User: The target is large ribosomal subunit protein bL12 from Blochmanniella pennsylvanica.

Target sequence: MSLTKEQILDAISNMSVMDIVRLTSMMEEKFGVSTASLTTVEPDTSEAIVEEQTEFNVFLTAIGNNKIPVIKTVRSITGLGLKEAKELVESAPVILKESINKDDAETLKKTLETVGASVEIK

Starting antibody Fv, numbered sequentially along each chain: VH: QVQLVQSGAEVKKPGASVKVSCKAFGYTFTDHYIHWVRQAPGQGLEWVGWINPGSGDTRYAQKFQGRVTMTRDTSISTAYMELSRLRSDDTAVYYCARNGPPEDDNFDSWGQGTMVTVSS VL: DIQMTQSPSSVSASVGDRVTIACQASQYVEDELNWYQQRPGKAPQLLIYKASTLGSGVPSRFSGSGSGTDFTLTINSLQPEDFATYYCQQSDIRPITFGGGTKLEIK

A model of the two together, with the target as the first chain:
Amino acid sequence: MSLTKEQILDAISNMSVMDIVRLTSMMEEKFGVSTASLTTVEPDTSEAIVEEQTEFNVFLTAIGNNKIPVIKTVRSITGLGLKEAKELVESAPVILKESINKDDAETLKKTLETVGASVEIK
Amino acid sequence: QVQLVQSGAEVKKPGASVKVSCKAFGYTFTDHYIHWVRQAPGQGLEWVGWINPGSGDTRYAQKFQGRVTMTRDTSISTAYMELSRLRSDDTAVYYCARNGPPEDDNFDSWGQGTMVTVSS
Amino acid sequence: DIQMTQSPSSVSASVGDRVTIACQASQYVEDELNWYQQRPGKAPQLLIYKASTLGSGVPSRFSGSGSGTDFTLTINSLQPEDFATYYCQQSDIRPITFGGGTKLEIK
Repeated sequence: MSLTKEQILDAISNMSVMDIVRLTSMMEEKFGVSTASLTTVEPDTSEAIVEEQTEFNVFLTAIGNNKIPVIKTVRSITGLGLKEAKELVESAPVILKESINKDDAETLKKTLETVGASVEIK
Repeated sequence: QVQLVQSGAEVKKPGASVKVSCKAFGYTFTDHYIHWVRQAPGQGLEWVGWINPGSGDTRYAQKFQGRVTMTRDTSISTAYMELSRLRSDDTAVYYCARNGPPEDDNFDSWGQGTMVTVSS
Repeated sequence: DIQMTQSPSSVSASVGDRVTIACQASQYVEDELNWYQQRPGKAPQLLIYKASTLGSGVPSRFSGSGSGTDFTLTINSLQPEDFATYYCQQSDIRPITFGGGTKLEIK
């Protein structure tokens, strides 16, 4: 074995969190043990991956059957003029709002779905 | 019924900032956009921008981008417009106006106006 | 930006006259056209919206017509309180833009 512990550590430190997870799985398979006992100090890495999202984007994915009510709702949400809102709605799938909290995103989704639009929160 | 009451006249020197207030009465403050429109002496009307009092979102006319900030305080139903780095050609009456229902997209109520004078 | 051109810039008329004010948009604005009345020293007031719909409390002597790029405000049977400046305004595209105004003087 020509690799030192420091060389291995450096290579691992340059990996993404997802790559480290895959490497952990490969080590478990190779050594026939759970790497949880080898990496019990590393639960922070897993928890860092699973962090609560606080900002959401609202996407209009489809207009539905009621284009005029959807345009009216989009004008209210965005403050756009009629032509701008009409063009935006007709370009679906399209983003309507960025970086808003979960409650506001859910409210917008419900409002748009009530008028027949299809909406995703990402 | 619906009423917008603005703060009093201001006299400023070039390079200063001014903050104008617009207090809303007679309706749910967060249900209607507030627009700001200015009028230089003897001149026509010029749109400055809008704020959504519910979300706090804003949009400014390009010529004011970087110098204007619109905010609001929903607890006292008040919108604000702050204009910085004032120049003599910013001398104008500044109006706040309520946007009507979204499908109509008009200014159905106006404040009384706030004169801002910028002189050296 | 949409340029709004009003004509005439001023007009003098007598009580009882019919007055017509024109507004032309530099591009198609459908019916997203509003008219405001501004009396001397006062804030503007909504007169007409969506090209032809009267604002709340506006007397029926006011009417609006037109669509696309060419719009008209008409005052039938002019009254002394109609002394004001009139502005058209498009709301189809941001930035919102206004016409240069028409000053109506009563003889």

Advisor: All effects on binding are estimated from modeled structures, and none has been tested experimentally.

User: What does the first trial, heavy-chain Trp50Asn + light-chain Ile93Gln, do?

Advisor: It is predicted to impair binding severely. Heavy-chain Trp50 originally rests against target Thr78 and Gly79, and light-chain Ile93 against target Lys83 and Glu84. With both made polar, no reliable binding arrangement emerges. Lost packing may be responsible, but neither change can be singled out.

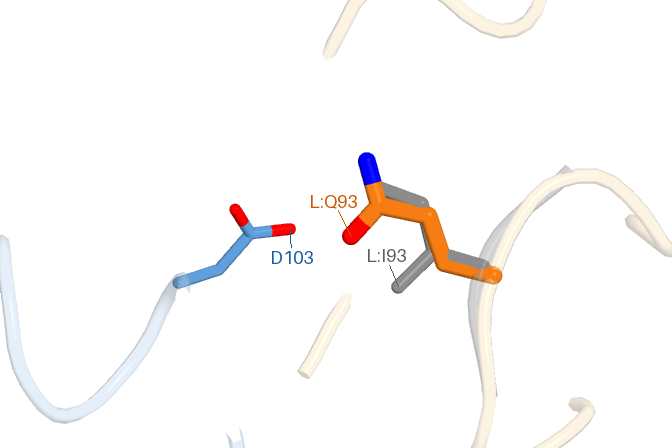
Light-chain Ile93Gln near target Asp103, with the old binder overlaid on the new pose, the old side chain gray, the new orange and the target blue. Here and below, any dashes link polar atoms that lie close in one sampled model; the discussion ignores those that don't recur across predictions.

User: What about light-chain Glu32Gln?

Advisor: Predicted affinity is higher, and this becomes the working design. A hydrogen bond replaces the salt bridge to target Arg75, while contact with target Leu82 persists. A neutral amide may be easier to bury beside that leucine than a charged carboxylate.

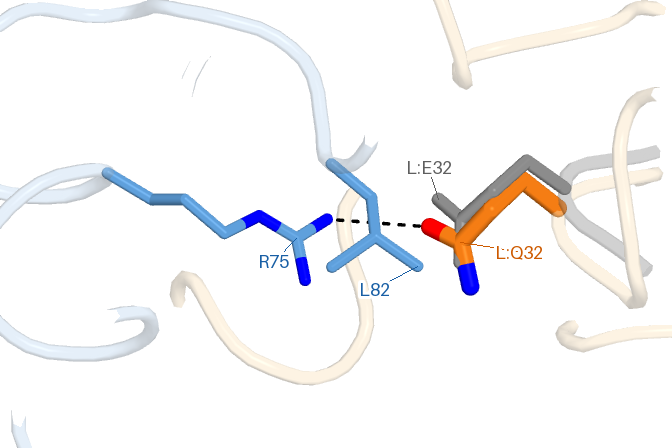
Light-chain Glu32Gln with target Arg75 and Leu82.

User: And heavy-chain Glu103Phe + light-chain Asp92Met + light-chain Arg94Met?

Advisor: Predicted binding is much weaker. In the working design, heavy-chain Glu103 forms a salt bridge with target Lys72. Light-chain Asp92 hydrogen-bonds to target Leu82 and Lys83, and light-chain Arg94 to target Gly79 and Glu84. The hydrophobic replacements yield no dependable complex, leaving their separate effects unclear.

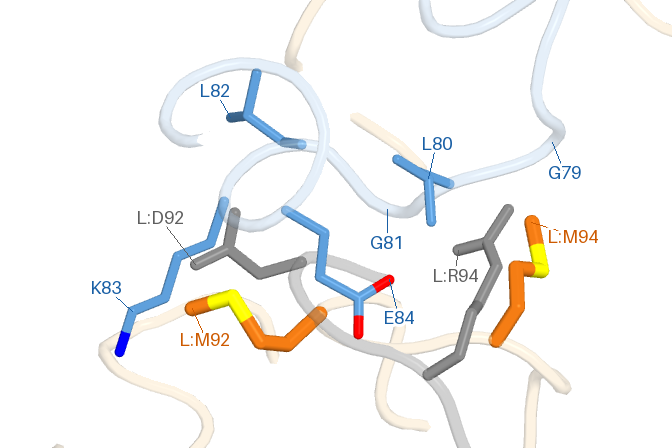
Light-chain Asp92Met + Arg94Met with target Gly79 through Glu84.

User: How does heavy-chain Ile34Leu + light-chain Gln32Glu + light-chain Ile93Asp fare?

Advisor: It is expected to reduce affinity sharply. Heavy-chain Ile34 has no consistent target contact. The other changes undo the favorable glutamine and put an acid where isoleucine touches target Glu84. Repulsion is plausible, though the new placement is uncertain.

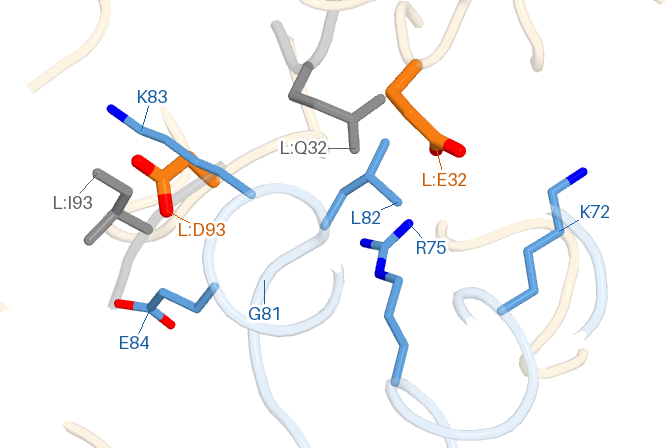
Light-chain Ile93Asp + Gln32Glu with target Arg75, Leu82, Lys83 and Glu84.

User: What happens with heavy-chain Tyr33Phe + light-chain Glu30Leu + light-chain Asp92Val?

Advisor: The combination is predicted to be very damaging. It removes the tyrosine hydroxyl that bonds to the backbone of target Ser76 and Gly79, the glutamate paired with target Lys86, and the aspartate side chain bonded to target Lys83's backbone. Without a settled complex, any of these losses could matter.

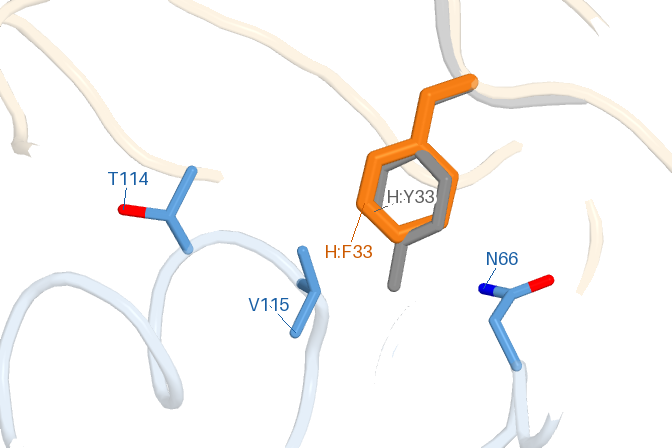
Heavy-chain Tyr33Phe near target Asn66, Thr114 and Val115, with the old binder overlaid on the new pose.

User: And light-chain Arg94Met alone?

Advisor: Predicted affinity is far lower. Arginine lies against target Glu84 and donates a hydrogen bond to target Gly79's backbone. Methionine's side chain cannot supply that bond, which may explain why the antibody finds no clear placement. This change could by itself account for the third trial's result.

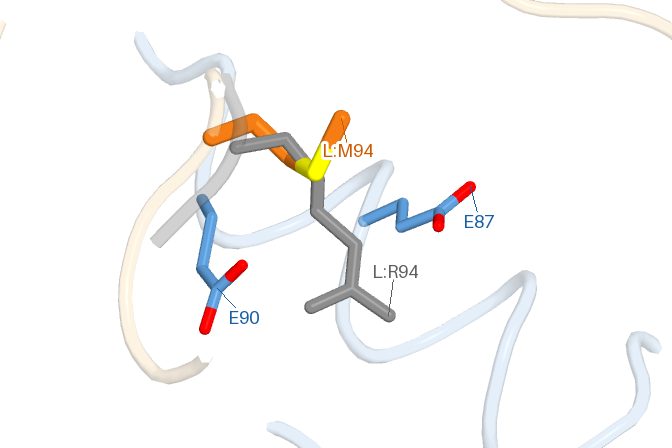
Light-chain Arg94Met near target Glu87 and Glu90, with the old binder overlaid on the new pose.

User: What about heavy-chain Asp57Trp + light-chain Ile93Tyr?

Advisor: This pair is predicted to impair binding greatly. It removes the aspartate's salt bridge to target Lys97 and introduces a bulky ring where isoleucine meets target Lys83 and Glu84. Lost charge pairing or crowding could contribute, but the new contacts are unreliable.

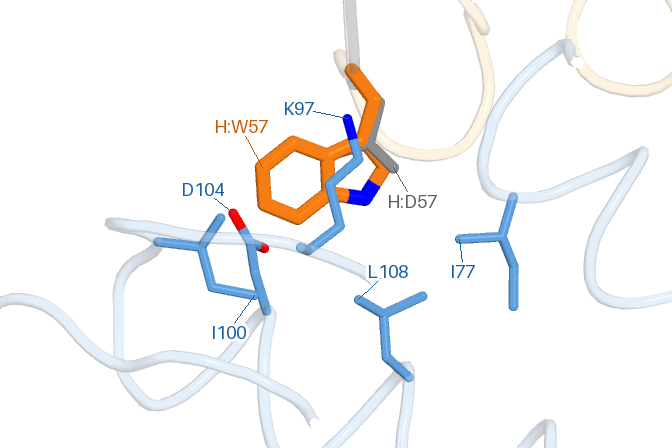
Heavy-chain Asp57Trp near target Ile77, Lys97 and Ile100, with the old binder overlaid on the new pose.

User: What does heavy-chain Ser55Gln do?

Advisor: Predicted binding is about the same, so serine stays. Serine has no lasting target contact, whereas glutamine reaches target Asp104. Meanwhile, light-chain Asp92 and Arg94 lose their packing against target Lys83 and Glu84, respectively, perhaps offsetting that gain.

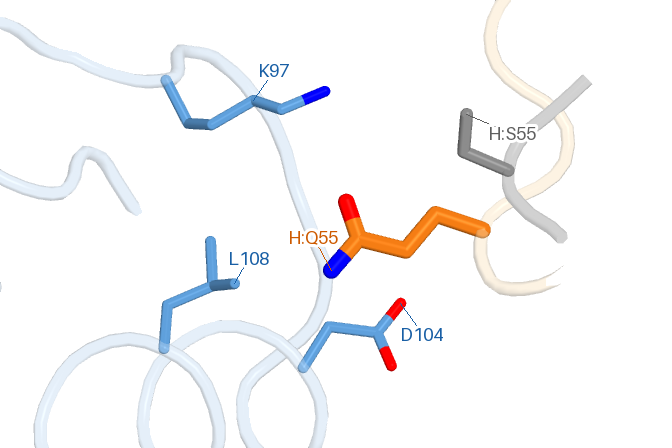
Heavy-chain Ser55Gln with target Lys97, Asp104 and Leu108.

User: And heavy-chain Tyr33Ser + Trp50Asn?

Advisor: Together they are expected to reduce affinity substantially. Both original rings cover target Gly79, whose lack of a side chain lets them approach the backbone. The short replacements may leave this patch uncovered, although no trustworthy arrangement shows it.

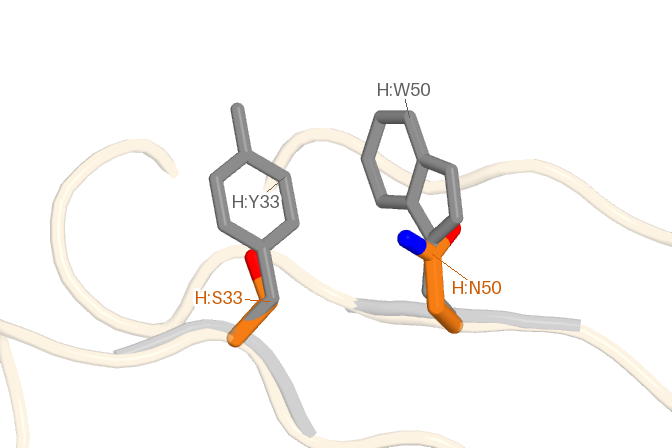
Heavy-chain Tyr33Ser + Trp50Asn, with the old binder overlaid on the new pose and no target residue close enough to draw.

User: How about heavy-chain Pro102Trp + light-chain Ile93His?

Advisor: Predicted binding is far weaker. Proline sits against target Ser76 and bonds through its backbone to target Arg75, while isoleucine contacts target Lys83 and Glu84. The aromatic replacements might disturb either site, but the complex is too uncertain to tell.

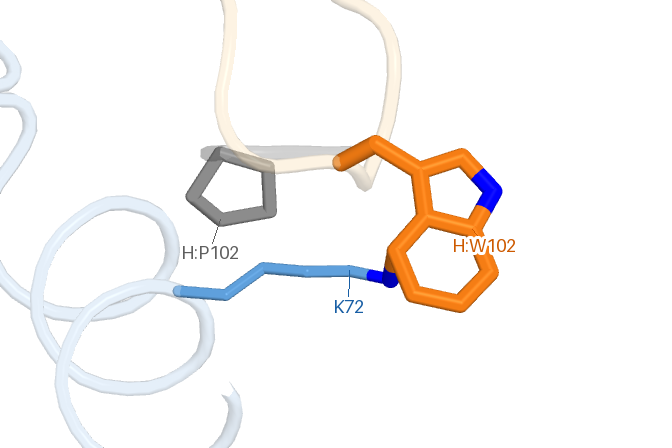
Heavy-chain Pro102Trp near target Lys72, with the old binder overlaid on the new pose.

User: What about light-chain Gln32Glu + Ile93Glu?

Advisor: This is predicted to be highly damaging, and no well-defined interface remains. Light-chain Glu32 contacts target Arg75 and Leu82 in the starting design, from which this variant differs only by Ile93Glu. That implicates the new acid, possibly through repulsion from target Glu84.

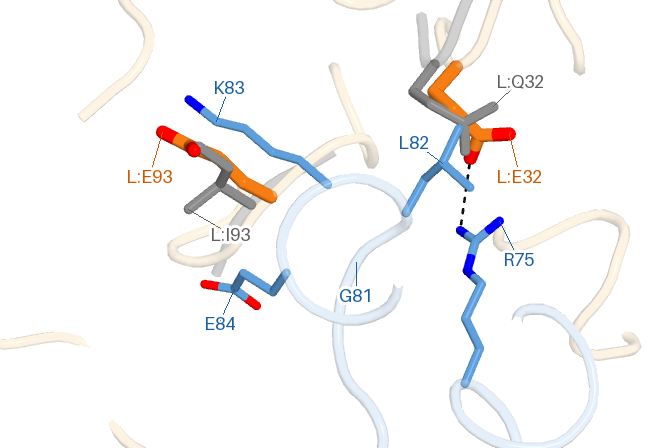
Light-chain Ile93Glu + Gln32Glu with target Arg75, Leu82, Lys83 and Glu84.

User: What happens with heavy-chain Trp50Gln + Pro102Glu + Glu103Tyr?

Advisor: The set is predicted to improve binding slightly and enters the working design. Heavy-chain Gln50 trades tryptophan's packing for a hydrogen bond to target Gly79's backbone. Heavy-chain Glu102 only grazes target Lys72, and the backbone bond to target Arg75 passes to heavy-chain Tyr103.

Elsewhere, heavy-chain Arg59 gives up its salt bridge with target Glu84 to bond to target Thr78's backbone and lean on target Leu80. The backbone of light-chain Ser91 also gains a bond to target Arg75. No single change can take the credit.

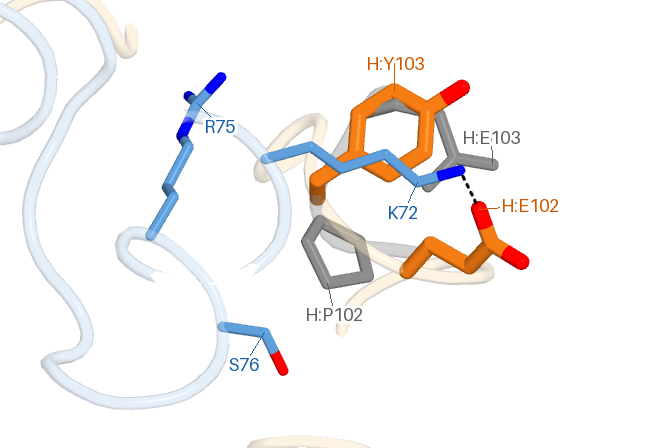
Heavy-chain Pro102Glu + Glu103Tyr with target Lys72, Arg75 and Ser76.

User: And heavy-chain Tyr33Trp + Tyr103Glu?

Advisor: This pair is expected to enhance affinity, and both changes are carried forward. Tryptophan keeps a hydrogen bond to target Ser76's backbone and loses the one to target Gly79, while its packing shifts from target Ser76 and Gly79 to Thr78 and Gly79. The restored glutamate rests against target Ser76, without tyrosine's backbone bond to target Arg75. The broader ring may cover the target loop better, but its effect is not isolated.

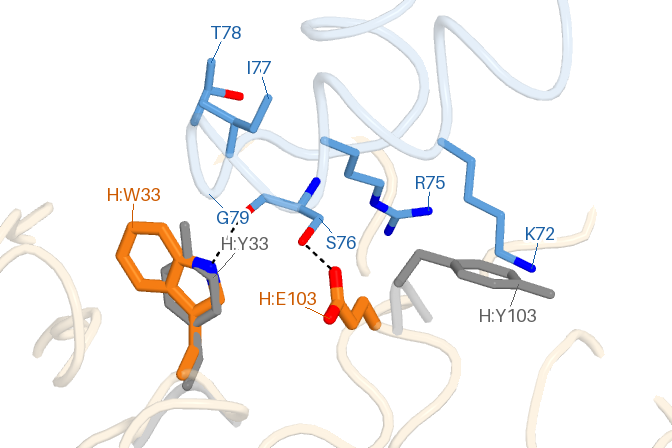
Heavy-chain Tyr33Trp + Tyr103Glu with target Lys72 and Arg75 through Gly79.

User: What does light-chain Arg94Lys do?

Advisor: It is predicted to be tolerated, with no clear gain, so arginine stays. Lysine preserves the bonds to target Gly79 and Glu84 and the packing against target Leu80 and Glu84. Heavy-chain Gln50 loses its hydrogen bond, while backbone bonds appear elsewhere. The contrast with methionine suggests this site favors a positively charged hydrogen-bond donor.

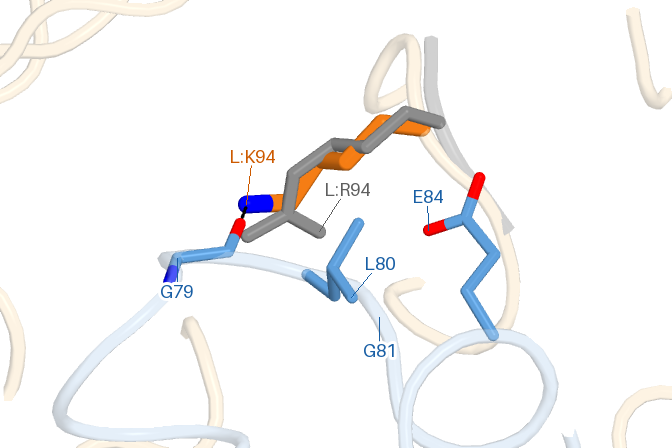
Light-chain Arg94Lys with target Gly79, Leu80, Gly81 and Glu84.

User: How does heavy-chain Ser55Asp fare?

Advisor: Predicted affinity is essentially unchanged, and the change is not kept. Serine now just brushes target Lys97, whereas aspartate forms a salt bridge with it. Heavy-chain Asp57 already pairs with that lysine, so another acid may add little.

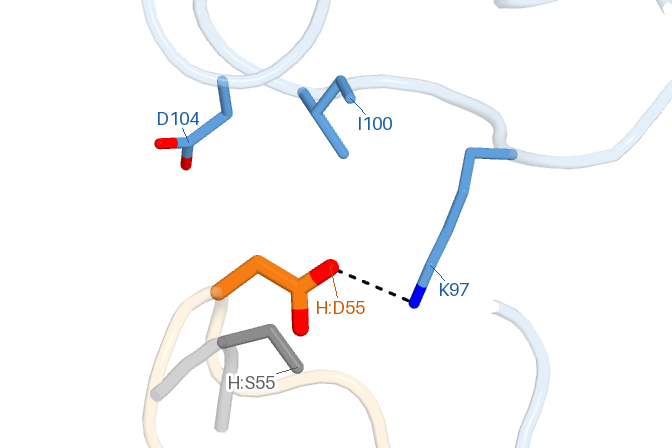
Heavy-chain Ser55Asp with target Lys97, Ile100 and Asp104.

User: And light-chain Ile93Asn?

Advisor: Predicted binding holds about level, and isoleucine is retained. Asparagine keeps the contact with target Glu84 but loses that with target Lys83, while light-chain Ser91 gains a backbone bond to target Leu82. A hydrophobic side chain therefore seems dispensable here.

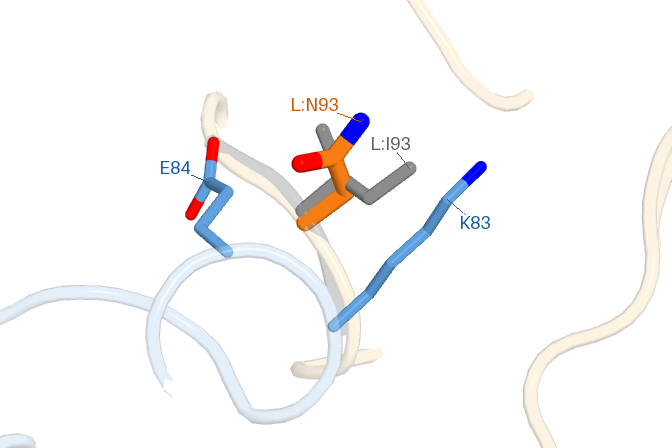
Light-chain Ile93Asn with target Lys83 and Glu84.

User: What about light-chain Gln32Tyr?

Advisor: Predicted affinity is much lower. Glutamine hydrogen-bonds to target Arg75 while fitting against target Leu82. Tyrosine gives no convincing complex, perhaps because its rigid ring is too large for a space that accommodates glutamine or glutamate.

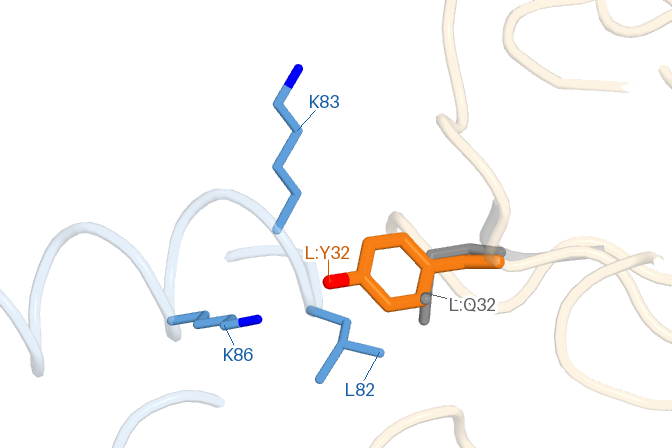
Light-chain Gln32Tyr near target Leu82, Lys83 and Lys86, with the old binder overlaid on the new pose.

User: What happens with light-chain Asp92Val?

Advisor: The change is predicted to be roughly neutral and is not adopted. Valine loses the side-chain bond to target Lys83 but keeps the backbone bonds to target Leu82 and Lys83, and nestles against both. Light-chain Glu30 exchanges its salt bridge to target Lys86 for contact with target Leu82. Backbone pairing appears to matter more than the aspartate itself.

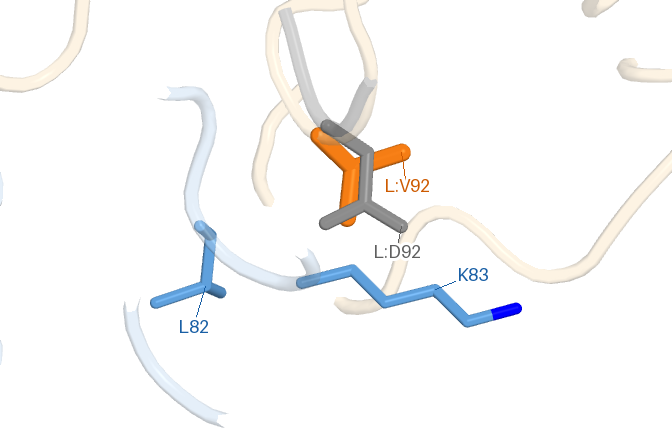
Light-chain Asp92Val with target Leu82 and Lys83.

User: Which design is best overall, and what does this target want?

Advisor: The best is the working design from trial 13, whose predicted binding is far stronger than the starting design's. It carries heavy-chain Tyr33Trp + Trp50Gln + Pro102Glu and light-chain Glu32Gln.

Final sequence: VH: QVQLVQSGAEVKKPGASVKVSCKAFGYTFTDHWIHWVRQAPGQGLEWVGQINPGSGDTRYAQKFQGRVTMTRDTSISTAYMELSRLRSDDTAVYYCARNGPEEDDNFDSWGQGTMVTVSS VL: DIQMTQSPSSVSASVGDRVTIACQASQYVEDQLNWYQQRPGKAPQLLIYKASTLGSGVPSRFSGSGSGTDFTLTINSLQPEDFATYYCQQSDIRPITFGGGTKLEIK

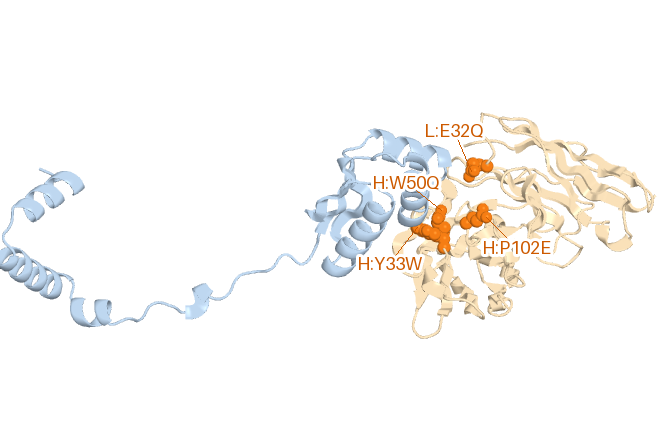
The whole final complex, with the target pale blue, the binder pale orange and side chains that differ from the start as orange spheres.

The predictions favor a binder that hydrogen-bonds to the target's exposed backbone from Ser76 to Lys83 and covers its Gly79 loop. The clearest preferences are glutamine at light-chain 32, beside target Arg75 and Leu82, and arginine or lysine at light-chain 94, reaching target Gly79. Light-chain 92 contributes backbone bonds with either aspartate or valine, and light-chain 93 accepts isoleucine or asparagine.

Heavy-chain Trp33 and Gln50 supply a broad ring and an amide against the loop, though their support comes from combined changes, and heavy-chain Arg59 bonds to target Thr78. Around them, heavy-chain Asp105, heavy-chain Asp57 and light-chain Glu30 pair with target Arg75, Lys97 and Lys86, respectively. Extra contacts from heavy-chain 55 bring no predicted benefit.

The predictions disfavor tyrosine at light-chain 32, methionine at light-chain 94 and, probably, acids at light-chain 93. They also argue against putting short polar side chains at heavy-chain 33 and 50 together.